Researcher: The target is a lipoyl-binding domain-containing protein from Lactobacillaceae: MENENKYFWTKKDGDNVRLGLSKDAQDELGNVTYIDLPKAGSKLVAGDTFASIEAEKAVSDMPSPVSGTVVEVNPALKESPDALNGDWDEAWLLTLSESK

The starting antibody Fv, numbered sequentially along each chain, is: VH: EVQLVQSGAEVKKPGSSVKVSCKASGYTFTDYTMHWVRQAPGQGLEWIGEILTKKGRTNYNQKFKDRATLTVDKSTSTAYMELSSLRSEDTAVYYCARFLFLFTRSSDDDIWGQGTLVTVSS VL: DIQMTQSPSSVSASVGDRVTITCKASQGIGGFLAWYQQKPGKSPKLLIYAFHRLQSGVPSRFSDSGSGTDFTLTISSLQPEDFATYFCQQPVVLPWTFGGGTKVEIK

Backbone model:
Amino acid sequence: MENENKYFWTKKDGDNVRLGLSKDAQDELGNVTYIDLPKAGSKLVAGDTFASIEAEKAVSDMPSPVSGTVVEVNPALKESPDALNGDWDEAWLLTLSESK
Amino acid sequence: EVQLVQSGAEVKKPGSSVKVSCKASGYTFTDYTMHWVRQAPGQGLEWIGEILTKKGRTNYNQKFKDRATLTVDKSTSTAYMELSSLRSEDTAVYYCARFLFLFTRSSDDDIWGQGTLVTVSS
Amino acid sequence: DIQMTQSPSSVSASVGDRVTITCKASQGIGGFLAWYQQKPGKSPKLLIYAFHRLQSGVPSRFSDSGSGTDFTLTISSLQPEDFATYFCQQPVVLPWTFGGGTKVEIK
Repeated sequence: MENENKYFWTKKDGDNVRLGLSKDAQDELGNVTYIDLPKAGSKLVAGDTFASIEAEKAVSDMPSPVSGTVVEVNPALKESPDALNGDWDEAWLLTLSESK
Repeated sequence: EVQLVQSGAEVKKPGSSVKVSCKASGYTFTDYTMHWVRQAPGQGLEWIGEILTKKGRTNYNQKFKDRATLTVDKSTSTAYMELSSLRSEDTAVYYCARFLFLFTRSSDDDIWGQGTLVTVSS
Repeated sequence: DIQMTQSPSSVSASVGDRVTITCKASQGIGGFLAWYQQKPGKSPKLLIYAFHRLQSGVPSRFSDSGSGTDFTLTISSLQPEDFATYFCQQPVVLPWTFGGGTKVEIK
């Protein structure tokens, strides 16, 4: 899947789509200290704010690059938000079922 | 005081290159992405590209990818934009900017350089 | 690329008038729209950024509305220092794109 967004990547995860932070996002944010993500079952609409992030270099709301229903949230992020500073392709936020 | 100060105006012939400098002061240069934007006379703004100053990674507007080169010198907190194979339609004011955007610190502001007029004429 | 379409291209107005400027994005950008003011010979100045947030030092007569694709900048009572060109901008998808501008001129 091509990632049009500067700040997020998407990858196919079975019948679902996994959403994560791009390498550019990691570099601009620096060390992540807090993230507020929607719960499983929440609906996301592309372009709408879906999360808030606090980091060394920024505090920001995050617009969703995709529409869909949240299936899973990365469980590591509740206690270890700095997991988002690891390898960029492992810096995932949540998994979505696409809108159908 | 946060400032971006650009090099002076340039007059160039078609086919040549120009390199515009942008010196940052008053903030930690490597903490922010530097952007380059141009404005042709009487026209709107056009994004050229960006450089992530800590690591030197660049993203270019596809329109400029083959002709624009963005670089930084961290030791002098200076960003550079070079545009090659100049044409008359490249006549514009060129700005460097640190934008207020999605991943900025709370209460930060966008900062623009004063602009550099590049005139391309035979 | 996300095309940003601004209208009108110019408006003639008097001090005290209410001025509205529209901006349409070719794709949804949520609330992530910025507005800039530019006076002749000067660099652009940020007025409003994402989610209708007014930049520090900008008078409260400036506001915007809209989300998704359709946005409006409003100057509630035009002042002499407001005669300038105004641009919208989306910073969500590369390349970053700007509206064509609206010149606000004295009547």

None of these binders has been made or tested; all structures and outcomes are predictions.

Heavy-chain K54, in CDR-H2, sits near the like-charged target K57. What happens to binding with K54D?

Modeller: Predicted binding increases, and this design becomes the running best. The aspartate only grazes target K57, so the benefit probably comes from removing repulsion between two positive charges.

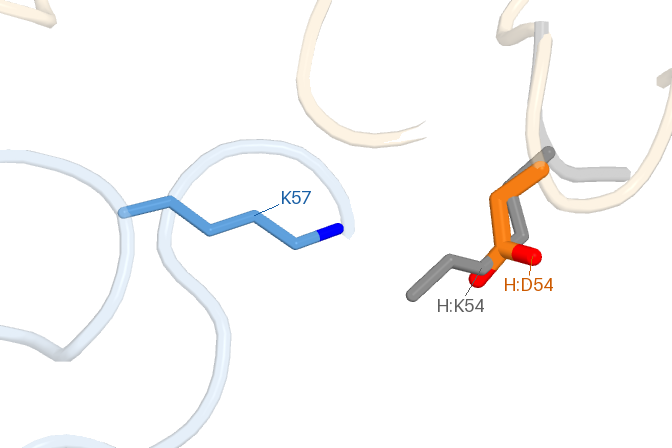
Heavy-chain K54D beside target K57, with the old side chain gray, the new one orange and the target residue blue. Here and below, any dashes link polar atoms that lie close in one sampled model; the text goes by what most predictions agree on, which may be fewer bonds.

Researcher: Heavy-chain T33, in CDR-H1, hydrogen-bonds to target E28. Would one expect T33N to bind less well than the running best?

Modeller: No, comparable binding is expected, and T33 stays. Asparagine keeps the bond and rests against E28, while heavy-chain F103 picks up target A25 and M62. Either small polar side chain seems to serve.

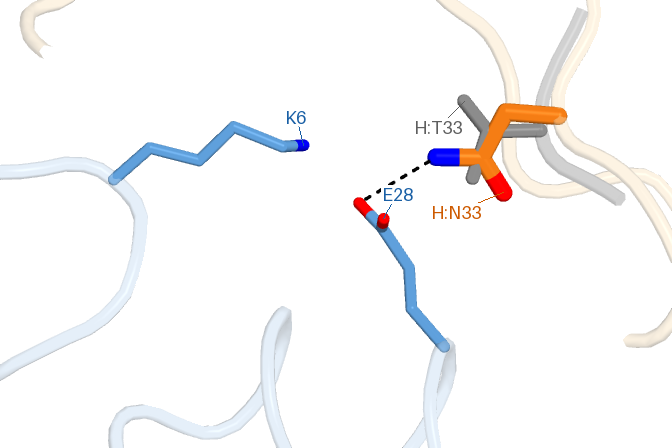
Heavy-chain T33N with target K6 and E28.

Researcher: Light-chain G30, in CDR-L1, just brushes target G47. Is G30Y an upgrade?

Modeller: Yes, it's a predicted upgrade, and it carries forward. Tyrosine lies against target A46 and P65, plausibly covering nonpolar surface that glycine cannot reach. Elsewhere, heavy-chain F103 gains target P63, and heavy-chain T33 loses its bond to target E28.

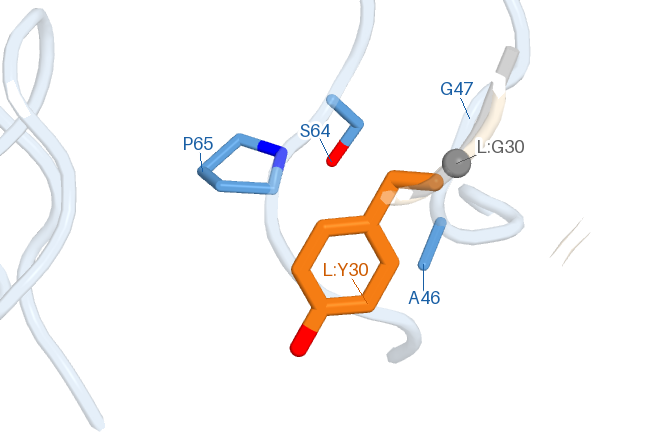
Light-chain G30Y near target A46, G47, S64 and P65, with the old binder laid onto the new pose.

Researcher: Heavy-chain E50, in CDR-H2, forms a salt bridge with target K6 but lies near the acidic target D24 and E28. What does E50H do?

Modeller: Predicted binding falls sharply, so E50 stays. The design has no reliable pose from which to read new contacts. Histidine is mostly uncharged at neutral pH, so losing the salt bridge likely outweighs any relief from repulsion.

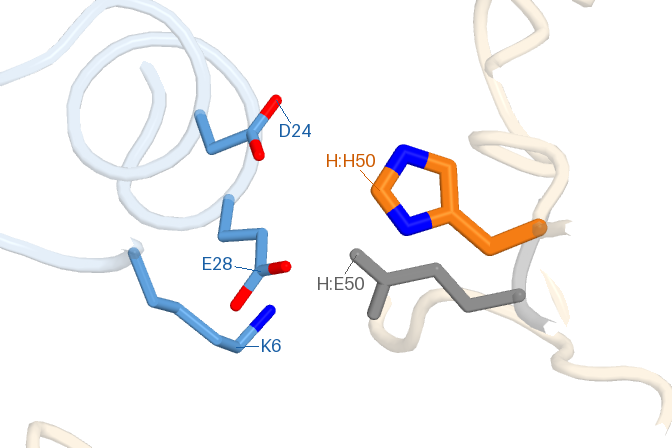
Heavy-chain E50H with target K6, D24 and E28.

Researcher: Light-chain Y30 rests on target A46 and P65. Would one anticipate weaker binding from Y30R?

Modeller: Yes, weaker binding is predicted, and tyrosine is kept. Arginine touches target P65, hydrogen-bonds to its backbone and forms a salt bridge with target E98. However, heavy-chain K55 loses its bridge to target D27, and heavy-chain F103 leaves target Y7 and F8. The new polar contacts apparently fail to repay those losses.

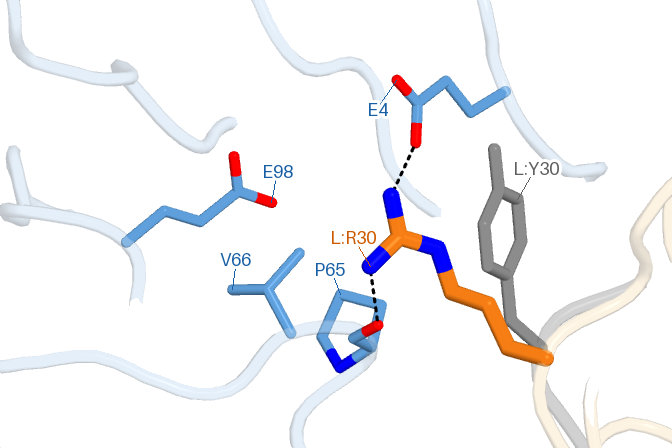
Light-chain Y30R near target E4, P65, V66 and E98, with the old binder laid onto the new pose.

Researcher: Heavy-chain L52, in CDR-H2, leans on target D27. Does L52F improve on the running best?

Modeller: Yes, modelled binding improves, making this the running best. Phenylalanine spans target D24, D27 and E28, and the bond from heavy-chain T33 to E28 returns. Even acidic residues have nonpolar carbons, and the broad ring probably covers this helix more fully than leucine does.

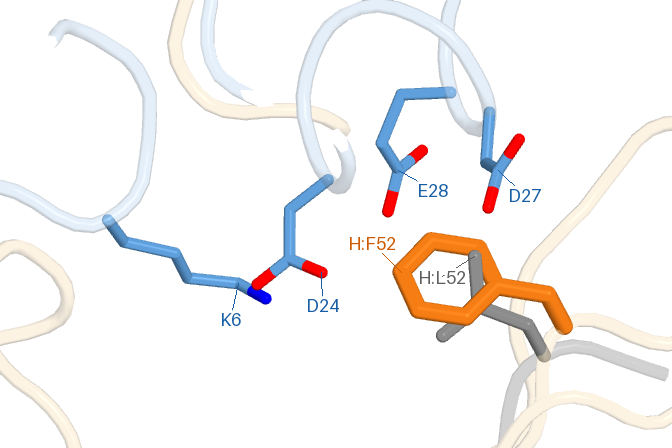
Heavy-chain L52F with target K6, D24, D27 and E28.

Researcher: Light-chain Q27, in CDR-L1, hydrogen-bonds to target E4. How does binding respond to Q27V?

Modeller: Predicted binding stays put, so Q27 remains. Valine makes no lasting contact, and light-chain Y30 slips off target A46. The lost hydrogen bond may be worth little because water can replace it.

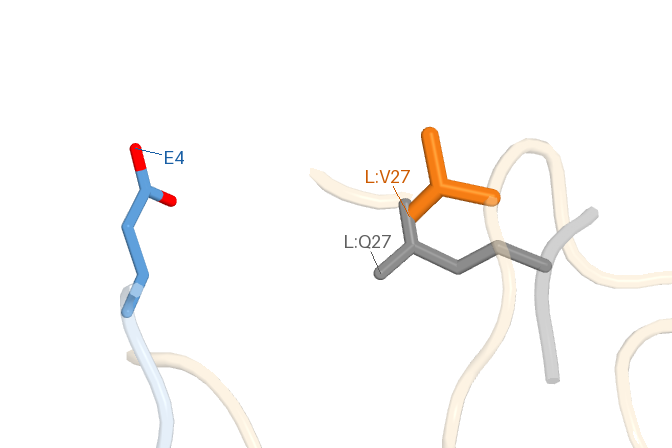
Light-chain Q27V beside target E4.

Researcher: Heavy-chain Y32, in CDR-H1, has no consistent target contact, and heavy-chain L102, in CDR-H3, touches target Y7. Light-chain V92, in CDR-L3, shares a backbone hydrogen bond with target K6. Would heavy-chain Y32F/L102F with light-chain V92N bind less well?

Modeller: No, similar binding is expected, and none of these edits is kept here. Neither new phenylalanine settles on the target. Light-chain N92 keeps the backbone bond and adds a hydrogen bond to target N5, while light-chain Y30 and F32 lose target A46 and P63, respectively. Gains and losses may cancel, but the edits can't be judged separately.

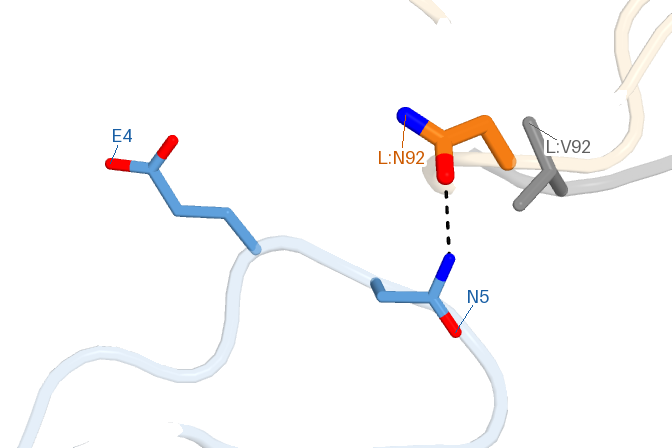
Light-chain V92N with target E4 and N5.

Researcher: Heavy-chain F101, in CDR-H3, nestles against target Y7, E28, L29 and A58. Is F101N a step up?

Modeller: No, it's a predicted sideways move, and F101 stays. Asparagine still touches target Y7 and hydrogen-bonds to E28. Heavy-chain L102 takes over target F8 and P63 from heavy-chain F103, suggesting that the loop adjusts to compensate for the missing ring.

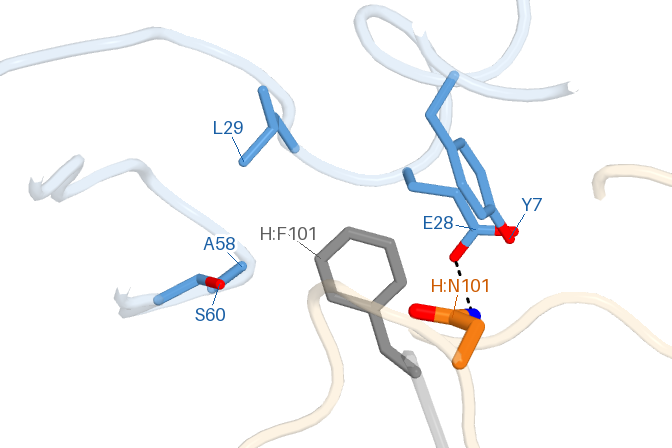
Heavy-chain F101N with target Y7, E28, L29, A58 and S60.

Researcher: Heavy-chain R57, in CDR-H2, forms salt bridges with target D24 and D27 and touches the like-charged K23. Heavy-chain R105, in CDR-H3, bridges to target D61 and hydrogen-bonds to target S52 and the V59 backbone. Light-chain L94, in CDR-L3, rests on target K6. What happens with heavy-chain R57A/R105Y plus light-chain L94R?

Modeller: Computed binding drops steeply, and the running best stands. No trustworthy pose emerges. The edits remove two partners for target acids and put a positive charge near target K6. Each could hurt, but none can be singled out.

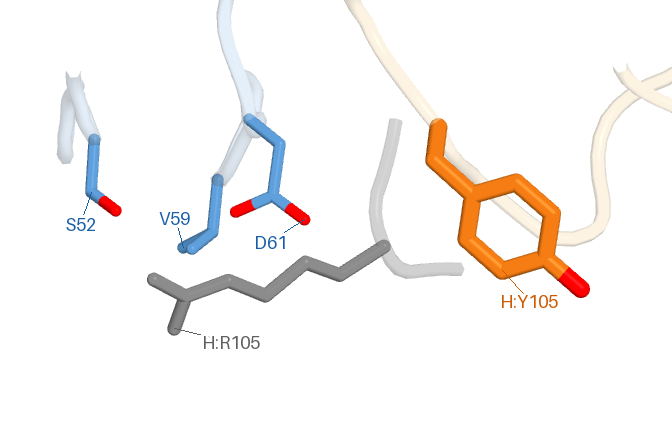
Heavy-chain R105Y with target S52, V59 and D61.

Researcher: Light-chain F32, in CDR-L1, sits against target P63. Should one expect F32I to weaken binding?

Modeller: No, predicted binding is comparable, and F32 is retained. Isoleucine still reaches P63, so that contact doesn't seem to require a ring. A few contacts elsewhere lapse, including the bond from heavy-chain R105 to target S52.

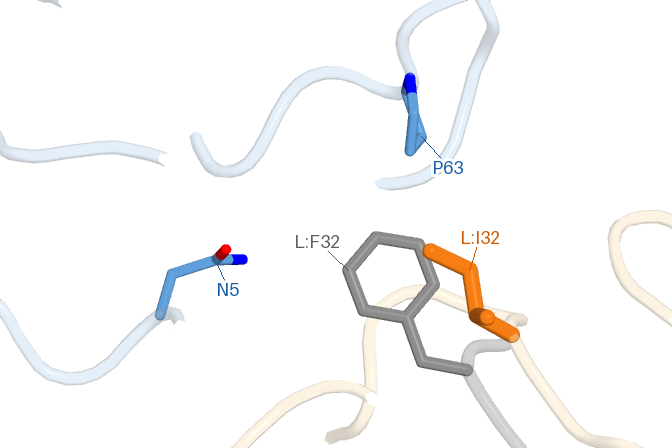
Light-chain F32I with target N5 and P63.

Researcher: Light-chain W96, in CDR-L3, lies against target K6. Is W96F an upgrade?

Modeller: No, the prediction is a draw, so W96 stays. Phenylalanine keeps the contact, while heavy-chain CDR-H3 contacts reshuffle. The smaller ring appears sufficient to pack beside the lysine.

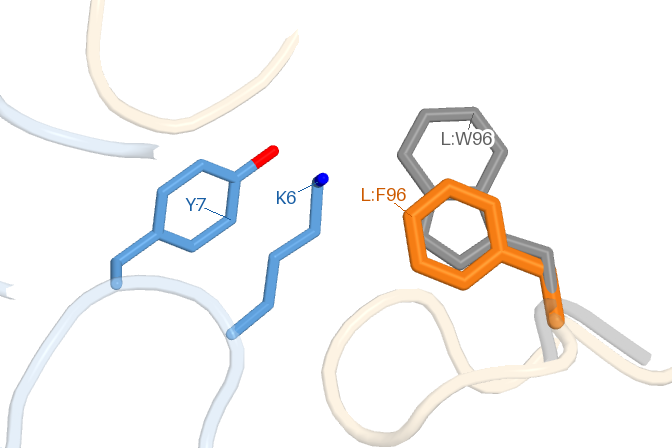
Light-chain W96F with target K6 and Y7.

Researcher: Light-chain V93, in CDR-L3, touches target E4. What follows from V93S?

Modeller: Modelled binding holds level, and V93 remains. Serine has no persistent target contact, which suggests that valine's packing against E4 contributes little.

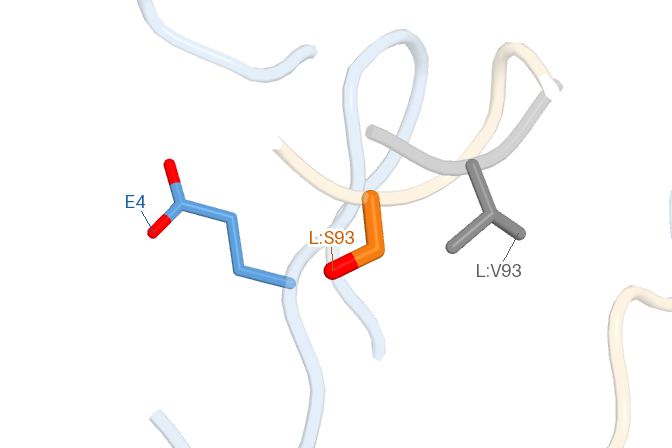
Light-chain V93S beside target E4.

Researcher: Light-chain R53, in CDR-L2, only skims target T49 in the running best. Would R53H bind less well?

Modeller: No, about the same binding is expected, and R53 stays. Histidine doesn't engage the target, and heavy-chain CDR-H3 trades some contacts for others. There is probably little to lose at so light a contact.

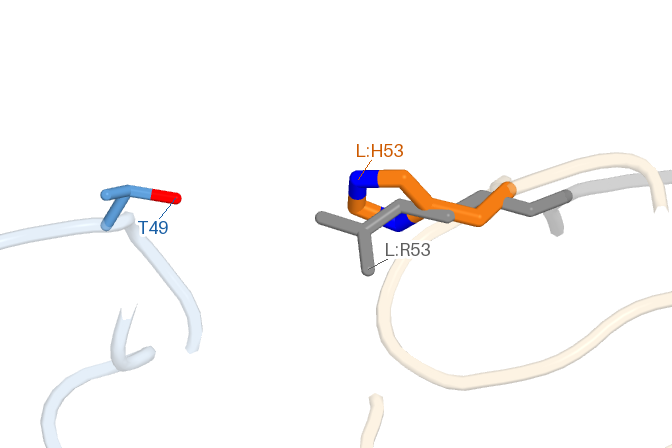
Light-chain R53H beside target T49.

Researcher: Heavy-chain T30, in CDR-H1, grazes target K57. Is T30S an improvement?

Modeller: No, it's a sideways move in the predictions, leaving T30 in place. Serine grazes K57 too, so threonine's extra methyl group seems unimportant.

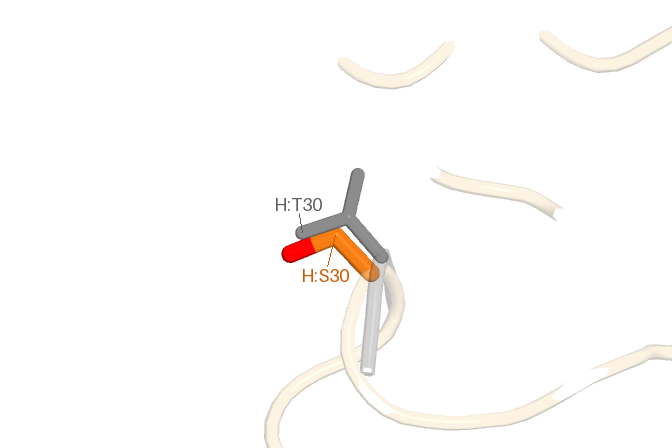
Heavy-chain T30S, with no target residue close enough to be drawn.

Researcher: Heavy-chain T104, in CDR-H3, brushes target V59 and S60. Light-chain F32 touches target P63, and light-chain V92 has its backbone bond to target K6. What happens with heavy-chain T104D plus light-chain F32W/V92N?

Modeller: Predicted binding increases, and all three edits carry forward. Heavy-chain D104 only skims target A58, V59 and S60. Light-chain W32 lies against target N5 and F8, while light-chain N92 keeps the backbone bond and hydrogen-bonds to N5. Heavy-chain L102 picks up target P63, and light-chain F51 takes over target A46 from light-chain Y30.

Fuller coverage of the target's N-terminal stretch may explain the gain, but no single edit earns the credit. Light-chain V92N makes the same bonds in the earlier combination, which comes out level.

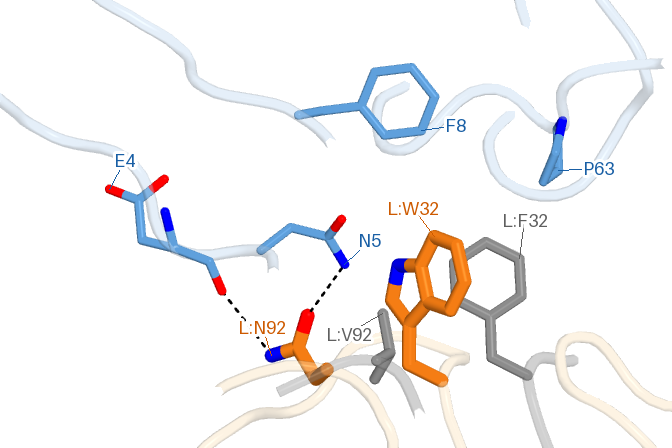
Light-chain F32W/V92N with target E4, N5, F8 and P63.

Researcher: Light-chain L94 still rests on target K6. Would one anticipate weaker binding with L94V?

Modeller: No, comparable binding is predicted, so L94 stays. Valine also reaches K6, and the shorter nonpolar side chain seems to be enough.

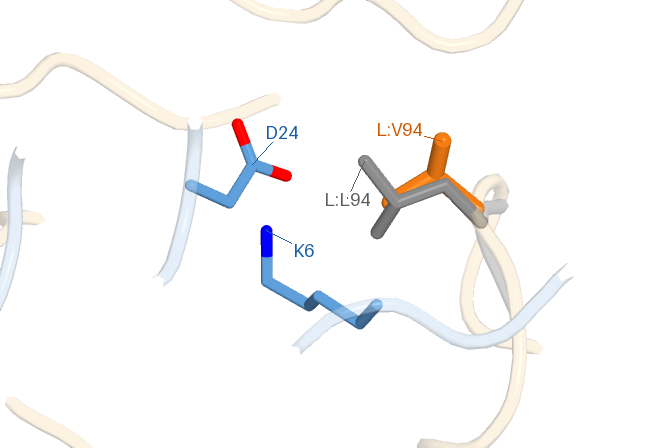
Light-chain L94V with target K6 and D24.

Researcher: Which design is best overall?

Modeller: The one with heavy-chain L52F/K54D/T104D and light-chain G30Y/F32W/V92N. It is predicted to bind far better than the start, with a confidently modelled interface. Its sequence is: VH: EVQLVQSGAEVKKPGSSVKVSCKASGYTFTDYTMHWVRQAPGQGLEWIGEIFTDKGRTNYNQKFKDRATLTVDKSTSTAYMELSSLRSEDTAVYYCARFLFLFDRSSDDDIWGQGTLVTVSS VL: DIQMTQSPSSVSASVGDRVTITCKASQGIYGWLAWYQQKPGKSPKLLIYAFHRLQSGVPSRFSDSGSGTDFTLTISSLQPEDFATYFCQQPNVLPWTFGGGTKVEIK

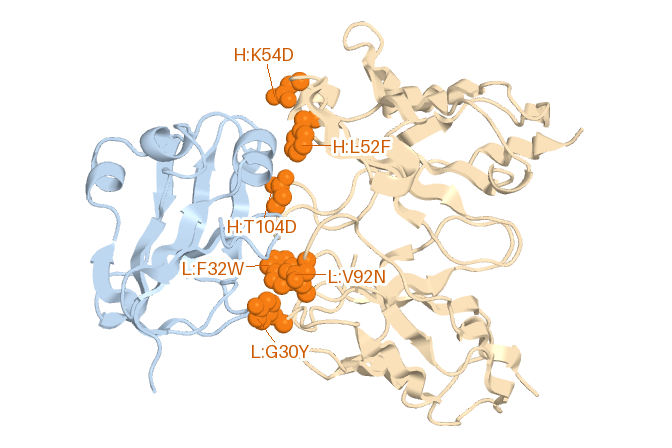
The whole final complex, with the target pale blue, the binder pale orange and side chains that differ from the start as orange spheres.

Researcher: What does this target want from a binder?

Modeller: The predictions favor matched charges. Acidic heavy-chain E50 and D54 pair with target K6 and K57 in the final design. Basic heavy-chain K55 and R57 meet the target helix bearing D24 and D27, and heavy-chain R105 pairs with target D61.

They also favor aromatic side chains at heavy-chain 52, against that helix, and at light-chain 30, although that tyrosine's contacts aren't prominent in the final interface. Light-chain W32 and N92, around target N5, are favored as a set with heavy-chain D104.

Heavy-chain F101, L102 and F103 together cover target Y7 and P63, with asparagine tolerated at 101. Light-chain 94 and 96 give target K6 nonpolar neighbors, and either can be somewhat smaller. A small polar residue at heavy-chain 33 suits target E28, while the edits at light-chain 27, 53 and 93 and heavy-chain 30 change little.

The predictions argue against lysine at heavy-chain 54, arginine at light-chain 30 and, most strongly, histidine at heavy-chain 50 or removing heavy-chain R57 and R105 while adding a positive charge beside target K6.